# Reading a nanobody interface, one mutation at a time

An aromatic ring sits out on a strand of this target, where a binder can reach it: a phenylalanine, with a second one nearby and charged residues around them. The target is a DUF4873 domain-containing protein from unclassified Streptomyces. The binder is a nanobody, numbered straight along its chain. All the binding verdicts below are read from predicted structures; none comes from a measurement.

Target sequence: MPRHIESDAVLVIDGTEWAVYARVSIFGDGAQVKGWFGSLRSDDLRLERELLNARVAILRMPDGKEGLIRTSDGPSSRRGEVAFTGSGRPPA

Starting binder, the first baseline: QVQLVESGGGLVQAGGSLRLSCAASGFTFEIEVMAWYRQAPGKEREWVAAIDAIVGPTKYADSVKGRFTISRDNAKNTVYLQMNSLKPEDTAVYYCYVYAGEDYWGQGTQVTVSA

Modelled complex:
């Protein structure tokens, strides 16, 4: 069964922290994670541009767990949502 | 109200191809991760493929990697599963899936692969 996390979180881009709302979906075969994806929402209109310029960032959940994320090269989401792909271990 | 309607299933011989479609409505399609699952008789529902929001990267179960391709058309609110080199082991009901506040499943479309 799929796993999902929705939470306020911190996105770290080149050492700068941004408050975000994160939605994370985790997929895999049985217990083995094969991928995780999601989206970020922020009240700060600059976040999308900064993340797309940096291409990578760290997503930190309230419990301190972190995951590396990347953006795609495509157009951004509507209404300030930015899609991402997880790399490595999810922040769960 | 969220709706997911699968189509494109059918009977096909081993080695053949099918393309499944899932028409979605009732949520903001482009910002949601979409996935396909399948369930064979007497087995638990298993994950097949997922595609990230927007025009996102894809991930696949090991059993279908290299044979199946998930894609999406955000203008049509539709996700697809192109299934090539089908095997009898791919016989199952295929379900479209989204999490939009809670889990939503389509009614499923039957795929039957004969030897």
């Amino acid at each position: 069964m799929p796993r999902h996390i929705e939470s306020d979180a911190v996105l770290v881009i080149d050492g700068t922290e941004w408050a975000v709302y994160a939605r994370v979906s985790i997929f895999g075969d049985g217990a083995q994670v094969k991928g995780w994806f999601g989206s970020l929402r922020s009240d700060d209109l600059r976040l999308e541009r900064e993340l797309l310029n940096a291409r990578v960032a760290i997503l930190r959940m309230p419990d301190g767990k972190e995951g590396l994320i990347r953006t795609s090269d495509g157009p951004s989401s509507r209404r300030g949502e930015v899609a991402f792909t997880g790399s490595g271990r999810p922040p769960a | 109200q969220v709706q997911l309607v699968e189509s494109g299933g059918g009977l096909v011989q081993a080695g053949g191809s099918l393309r499944l479609s899932c028409a979605a409505s009732g949520f903001t399609f482009e910002i949601e991760v979409m996935a396909w699952y399948r369930q064979a008789p007497g087995k638990e529902r298993e994950w097949v493929a997922a595609i990230d929001a927007i025009v996102g990267p894809t991930k696949y179960a090991d059993s279908v990697k290299g044979r199946f391709t998930i894609s999406r058309d955000n203008a049509k609110n539709t996700v697809y599963l192109q299934m090539n080199s089908l095997k009898p082991e791919d016989t199952a009901v295929y379900y479209c899936y989204v999490y939009a506040g809670e889990d939503y499943w389509g009614q499923g479309t039957q795929v039957t692969v004969s030897a």

The exposed ring is target Phe37, and its neighbor is target Phe27. In the starting model, binder Val33, Asp52 and Lys59 lie against Phe37, while binder Glu30 and Glu32 form salt bridges with target Arg78 and Arg23. Binder Tyr97 and Tyr99 reach target His4. Each mutant below is compared with the best design so far. Try answering each question before reading on.

## Lysine 59 to phenylalanine

Does changing lysine 59 to phenylalanine leave the binder binding the target better or worse than the baseline? Much worse, by prediction, so the baseline stays. Lys59, in CDR2, rests on target Gly35 and Phe37. With phenylalanine there, the model finds no reliable placement for the binder, so there are no new contacts to read. A likely factor is the loss of lysine's positive charge.

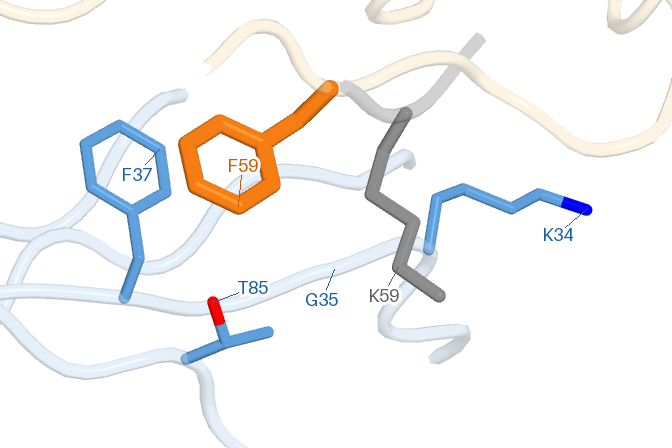
Lysine 59 to phenylalanine, with the old side chain gray, the new one orange and target residues Lys34, Gly35, Phe37 and Thr85 blue. Only one of the repeated predictions is pictured each time, with dashes for its possible hydrogen bonds; only those that persist from model to model count as bonds in the text.

## Glutamate 32 to aspartate, with proline 57 to isoleucine

Would a mutant carrying both glutamate 32 to aspartate and proline 57 to isoleucine outcompete the baseline? Yes, plausibly it would: it is predicted to bind better, and it becomes the new baseline. In CDR1, Asp32 keeps the salt bridge to target Arg23 and adds one to Arg78, though it also sits near the like-charged Glu6. In CDR2, Pro57 made only faint contact with the target, whereas Ile57 packs against target Phe37, Ser72, Ala83 and Phe84. The added greasy contact probably helps, but the two mutations came together, so their shares can't be separated.

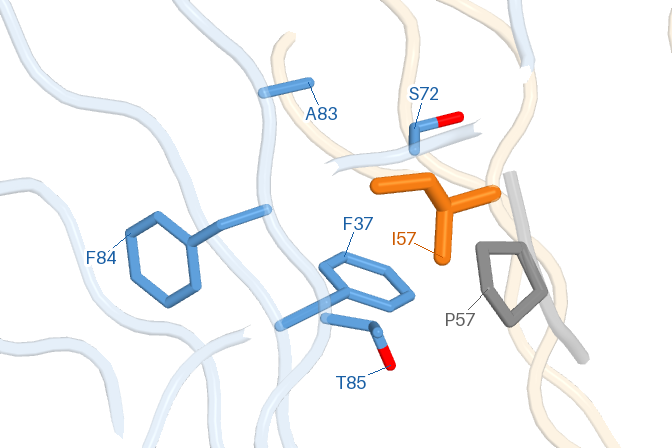
Proline 57 to isoleucine, shown with target residues Phe37, Ser72, Ala83, Phe84 and Thr85.

## Aspartate 52 to valine

If aspartate 52 became valine, would you call the result a stronger or weaker binder? Much weaker, according to the model, and the baseline is kept. Asp52, in CDR2, lies against target Phe37, and so does Val52, so that contact doesn't explain the drop. Nearby, Ile57 loses Phe37 and Lys59 loses a hydrogen bond to target Thr85. The missing negative charge may matter, since valine can't replace it.

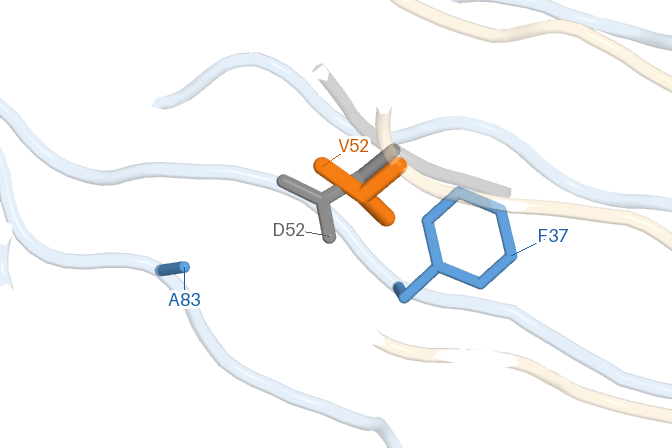
Aspartate 52 to valine, shown with target residues Phe37 and Ala83.

## Valine 33 to glycine

Does valine 33 to glycine give this binder better affinity for the target than the baseline has? No, poorer affinity is predicted, and the baseline stands. Val33, in CDR1, packs against target Phe27 and Phe37. Glycine has no side chain to do that and only grazes Phe37. Binder Ala35 picks up Phe27, but Ile57 loses Ala83 and Phe84, and Lys59 loses a hydrogen bond to the backbone of target Gly86. Lost hydrophobic surface is the likely reason.

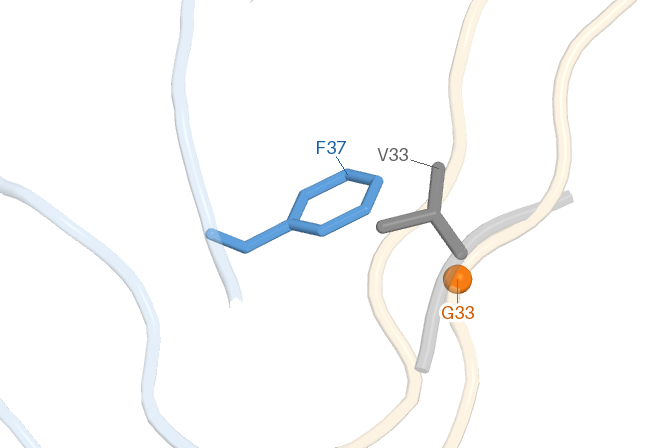
Valine 33 to glycine, with the old binder laid onto the new pose and target residue Phe37 shown.

## Alanine 50 to phenylalanine

A basic question, if you'll excuse it: what does alanine 50 to phenylalanine do to affinity for the target? It reduces it greatly, the prediction says, so the baseline is unchanged. Ala50, in CDR2, is a small residue lying against both target Phe27 and Phe37. The model can't place the phenylalanine mutant with confidence. Perhaps the spot is too tight for a large ring.

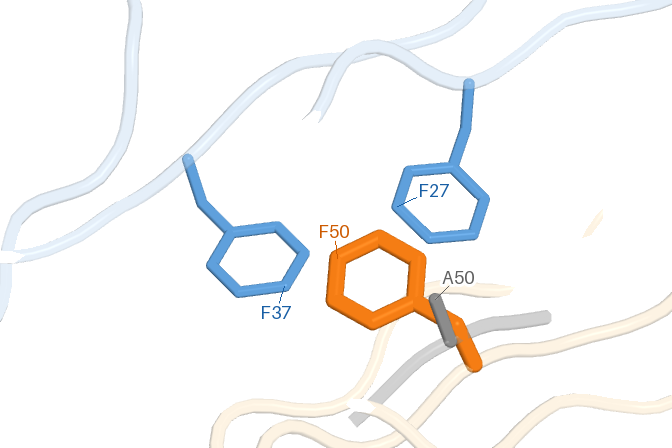
Alanine 50 to phenylalanine, shown with target residues Phe27 and Phe37.

## Alanine 50 to aspartate, with alanine 53 to leucine

Do alanine 50 to aspartate and alanine 53 to leucine, made together, leave the binder better or worse than the baseline? Far worse, as modelled; the baseline remains. Both residues are in CDR2. Ala50 sits on target Phe27 and Phe37, while Ala53 makes only slight contact with target Arg78. The mutant has no dependable pose. A charge facing two aromatic rings is a plausible problem, but neither mutation can be blamed alone.

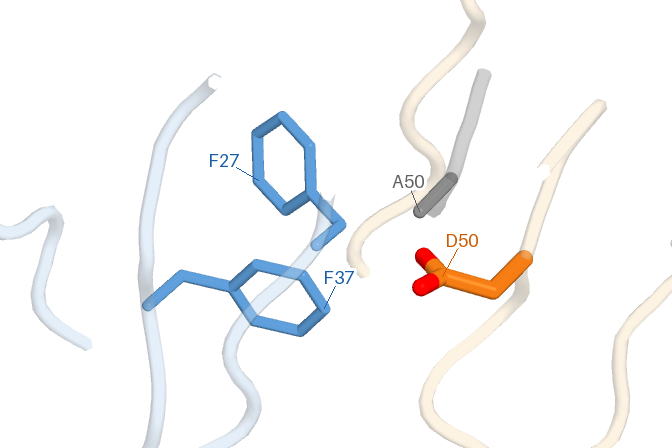
Alanine 50 to aspartate, shown with target residues Phe27 and Phe37.

## Valine 55 to aspartate

Would the valine 55 to aspartate mutant outcompete the baseline for the target? Plausibly not; the two are predicted to be evenly matched, and the baseline is kept. Position 55, in CDR2, touches target Ala83 with either side chain. Elsewhere, Trp47 gains a hydrogen bond from its backbone to target Asp29, while Lys59 loses its bond to Thr85. The surviving Ala83 contact may be why the charge is tolerated.

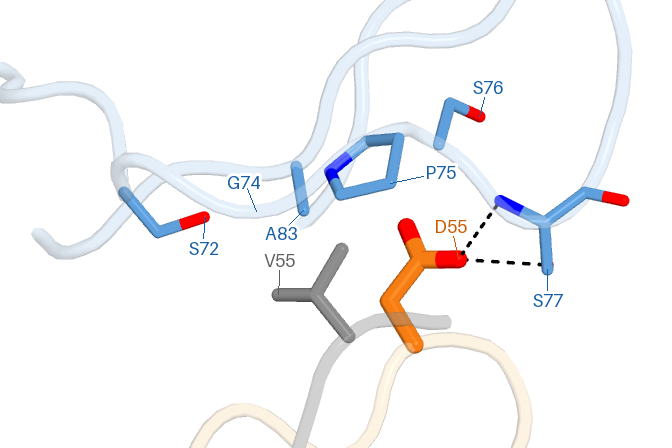
Valine 55 to aspartate, shown with target residues Ser72, Gly74, Pro75, Ser76, Ser77 and Ala83.

## Isoleucine 57 to valine

If isoleucine 57 were changed to valine, would the binder be stronger or weaker? Much stronger, by prediction, and this mutant becomes the baseline. The contacts don't readily explain it. Ile57 touches target Phe37, Ser72, Ala83 and Phe84; Val57 keeps only Phe37. Val33 gains target His4, and Glu46 and the backbone of Trp47 gain Asp29, but Asp32 loses its salt bridge to Arg23. Perhaps the slightly smaller side chain fits more easily.

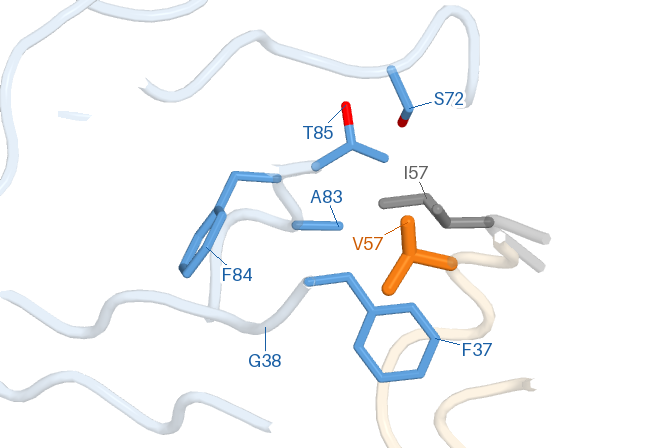
Isoleucine 57 to valine, shown with target residues Phe37, Gly38, Ser72, Ala83, Phe84 and Thr85.

## Aspartate 32 to glutamate

Does aspartate 32 to glutamate give better affinity than the baseline has? No, far poorer affinity is expected, and the baseline holds. In this baseline, Asp32 in CDR1 sits near target Glu6 without a salt bridge. Glu32 does form one, with Arg23, yet the whole pose shifts, and Val33 loses His4 while Glu46 loses Asp29. The charge is the same, so the longer side chain is the likely culprit.

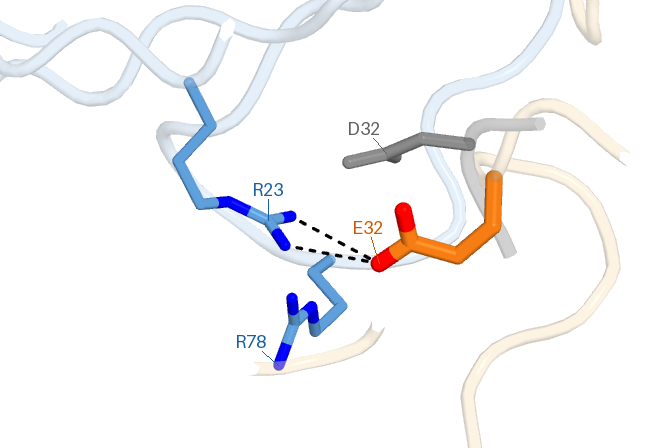
Aspartate 32 to glutamate, with the old binder laid onto the new pose and target residues Arg23 and Arg78 shown.

## Valine 33 to serine

What, to ask it simply, does valine 33 to serine do to affinity for the target? It lowers it sharply, in the model's view, and the baseline stays. Val33 packs on target His4 and Phe27; Ser33 touches Phe27 and Phe37 instead. Asp32 regains Arg23, but Asp52 loses its salt bridge to that same arginine, and Ile54 loses contact with it too. Serine is smaller and more polar than valine, which probably suits this greasy patch less well.

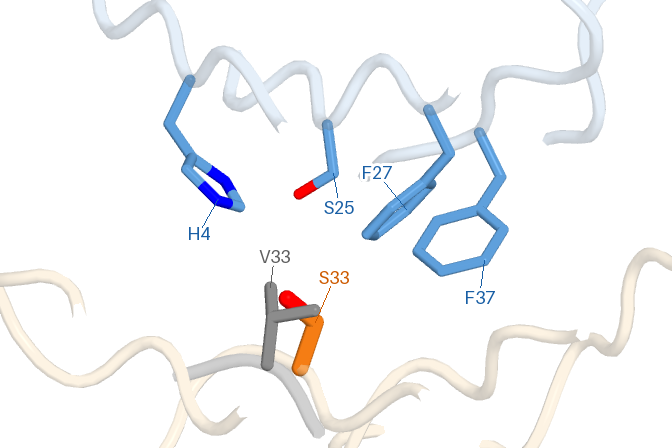
Valine 33 to serine, shown with target residues His4, Ser25, Phe27 and Phe37.

## Tyrosine 97 to arginine

Is the binder better or worse than the baseline once tyrosine 97 becomes arginine? Much worse, by prediction; the baseline is retained. Tyr97, in CDR3, packs on target Pro2 and hydrogen-bonds to His4. The arginine mutant has no trustworthy pose. Swapping an aromatic ring for a positive charge probably costs the contact with Pro2.

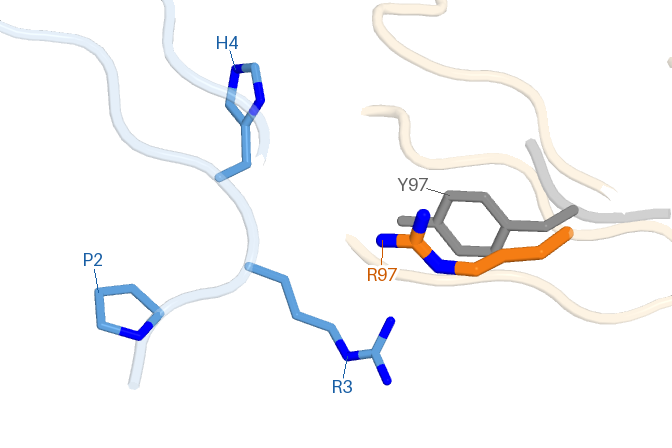
Tyrosine 97 to arginine, shown with target residues Pro2, Arg3 and His4.

## Isoleucine 54 to tryptophan

Would the isoleucine 54 to tryptophan mutant win out over the baseline? No, plausibly it would lose, and the baseline carries on. Ile54, in CDR2, lies against target Arg23 and Arg79. Trp54 moves to Arg78, and its backbone hydrogen-bonds to Ser77. Meanwhile Asp52 loses its salt bridge to Arg23, and Val55 gives up Ser39 and Glu81. The tryptophan's bulk may disturb these neighbors.

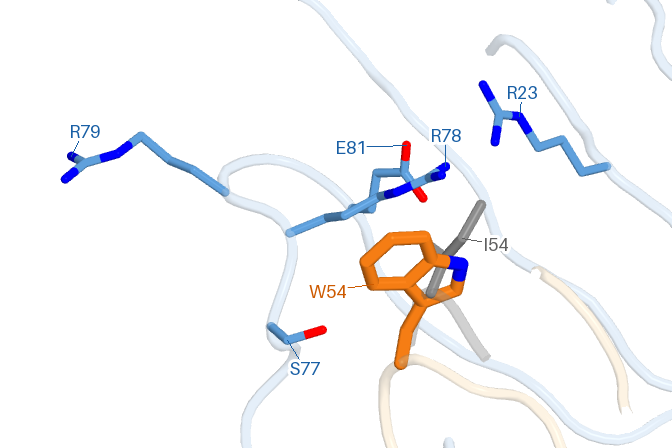
Isoleucine 54 to tryptophan, shown with target residues Arg23, Ser77, Arg78, Arg79 and Glu81.

## Alanine 35 to asparagine

Would you call the alanine 35 to asparagine mutant a stronger or weaker binder? Far weaker, as predicted, leaving the baseline in place. Ala35, at the end of CDR1, only grazes target Phe27, yet with asparagine there the model settles on no convincing pose. A larger, polar side chain is probably unwelcome near that ring.

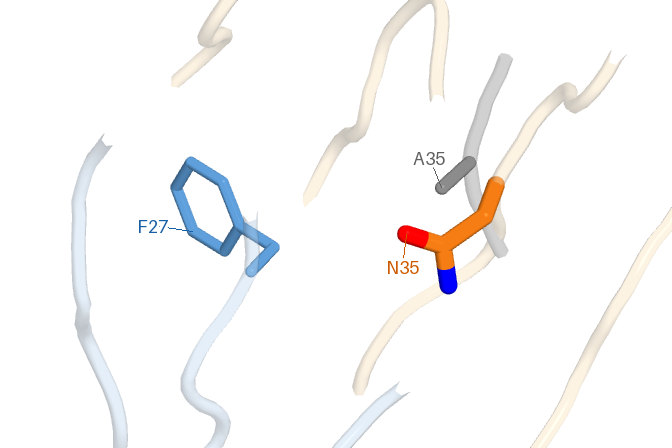
Alanine 35 to asparagine, shown with target residue Phe27.

## Tyrosine 97 to phenylalanine

Does tyrosine 97 to phenylalanine improve affinity over the baseline? No, the prediction is poorer affinity, and the baseline stays. Phe97 still packs on target Pro2 and now on His4 as well, but the hydrogen bond to His4 is gone. Since the ring remains, the missing hydroxyl is the likely cause.

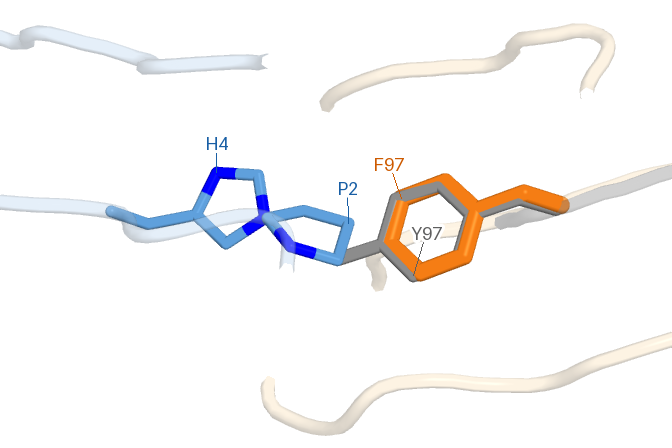
Tyrosine 97 to phenylalanine, shown with target residues Pro2 and His4.

## Phenylalanine 29 to lysine

Forgive a simple question: what does phenylalanine 29 to lysine do to affinity for the target? It raises it, by prediction, and this mutant becomes the baseline. Position 29, in CDR1, has no lasting target contact before or after. The one listed gain is nearby, where Asp32 recovers its salt bridge to target Arg23. How the lysine would bring that about isn't clear from the contacts.

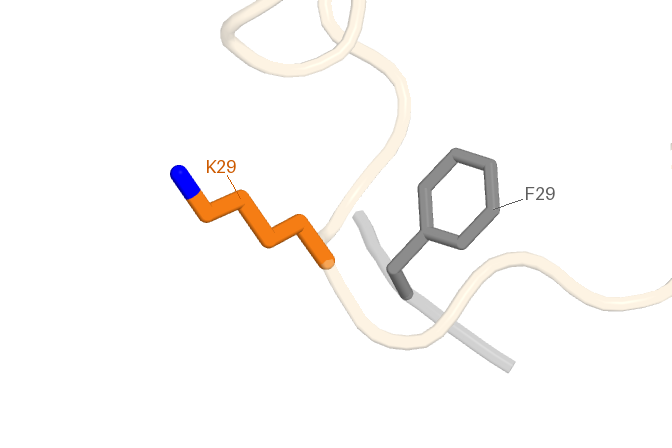
Phenylalanine 29 to lysine, with no target residue close enough to be drawn.

## Aspartate 52 to tyrosine

Is the binder better or worse off than the baseline with aspartate 52 changed to tyrosine? Far worse, the model predicts, so the baseline is unchanged. Asp52 forms a salt bridge with target Arg23 and packs on Phe37. Tyr52 keeps Phe37, adds Gly38 and Ser39, and hydrogen-bonds to Ser39. Those gains apparently don't make up for the lost negative charge opposite Arg23.

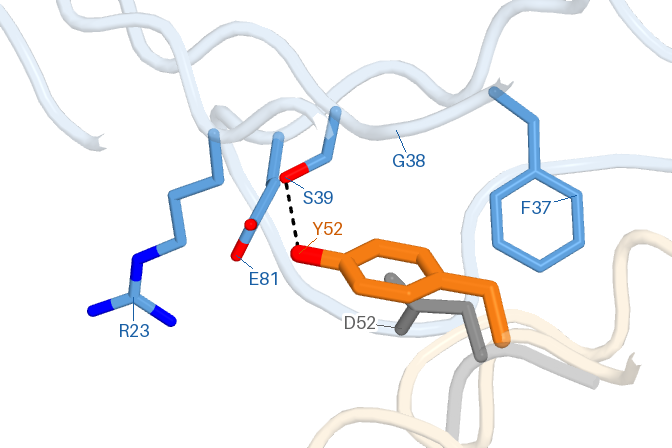
Aspartate 52 to tyrosine, shown with target residues Arg23, Phe37, Gly38, Ser39 and Glu81.

## Valine 57 to phenylalanine

Could the valine 57 to phenylalanine mutant outcompete the baseline? No, plausibly it would lose by a wide margin, and the baseline remains. Val57 packs on target Phe37 and Ala83. Phe57 trades Ala83 for Ser72 and Thr85, and Lys59 even gains hydrogen bonds to Thr85 and the backbone of Trp36. More contacts don't bring a better prediction here; the ring is probably too big for the site.

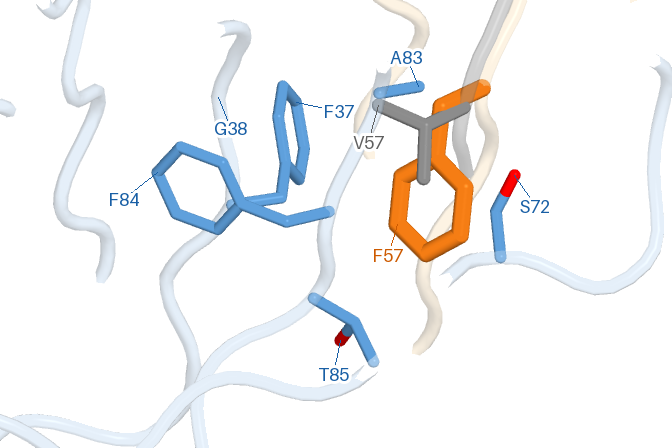
Valine 57 to phenylalanine, shown with target residues Phe37, Gly38, Ser72, Ala83, Phe84 and Thr85.

## Valine 33 to threonine

With valine 33 changed to threonine, is the binder stronger or weaker? Neither; it is predicted to be comparable, and the baseline stays. Thr33 keeps the packing on target His4, Phe27 and Phe37 and adds a hydrogen bond to Ser25. Threonine is close to valine in size, which probably preserves the fit.

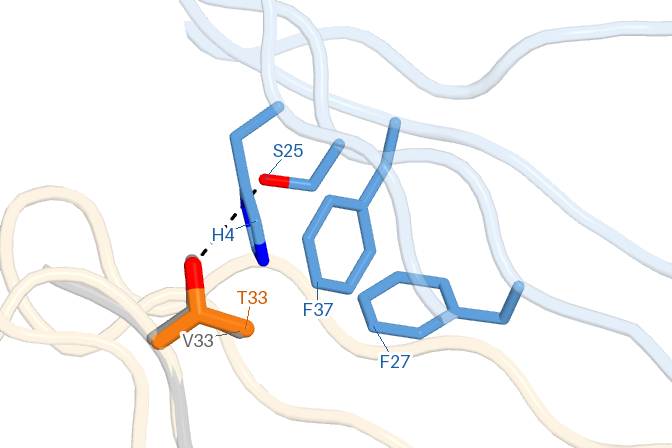
Valine 33 to threonine, shown with target residues His4, Ser25, Phe27 and Phe37.

## The best design and what the target wants

The best design is the phenylalanine 29 to lysine mutant. Compared with the start, it carries Lys29, Asp32 and Val57, and it is predicted to bind far better.

Best binder sequence: QVQLVESGGGLVQAGGSLRLSCAASGFTKEIDVMAWYRQAPGKEREWVAAIDAIVGVTKYADSVKGRFTISRDNAKNTVYLQMNSLKPEDTAVYYCYVYAGEDYWGQGTQVTVSA

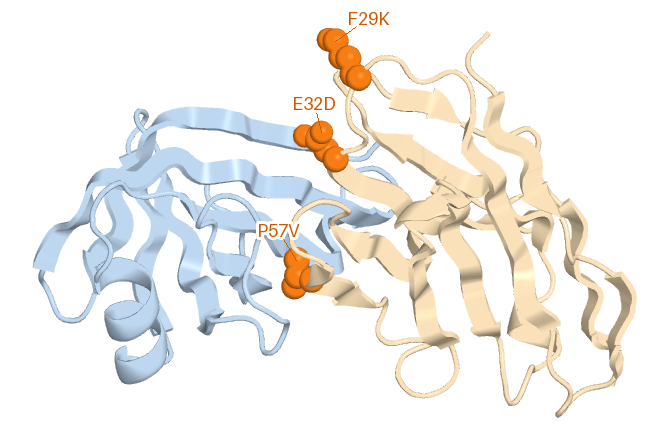
The whole final complex, with the target pale blue, the binder pale orange and the side chains that differ from the start as orange spheres.

The predictions favor a compact, greasy center over target Phe27 and Phe37. Position 33 wants a side chain of about valine's size: threonine holds level, while serine and glycine lose. Position 57 favors valine over isoleucine or phenylalanine. Alanine looks best kept at 35 and 50, although the evidence against aspartate at 50 is clouded by its partner mutation.

Around that center, charge matters. Position 52 favors aspartate, which can pair with target Arg23; neither valine nor tyrosine replaces it. Position 32 also favors aspartate, with glutamate doing far worse in the one direct comparison. Lysine looks worth keeping at 59, though only phenylalanine was tried against it.

At the edge, position 97 wants tyrosine, with both its ring and its hydroxyl, beside target Pro2 and His4. Position 54 prefers isoleucine to tryptophan, position 55 accepts valine or aspartate, and lysine at 29 helps for reasons the contacts leave open.

What to avoid, then, is bulk in the tight central positions, polar replacements at 35, and the loss of the negative charge at 52. Nor is a longer list of contacts a safe guide: valine at 57 touches less than isoleucine, yet is predicted to do much better.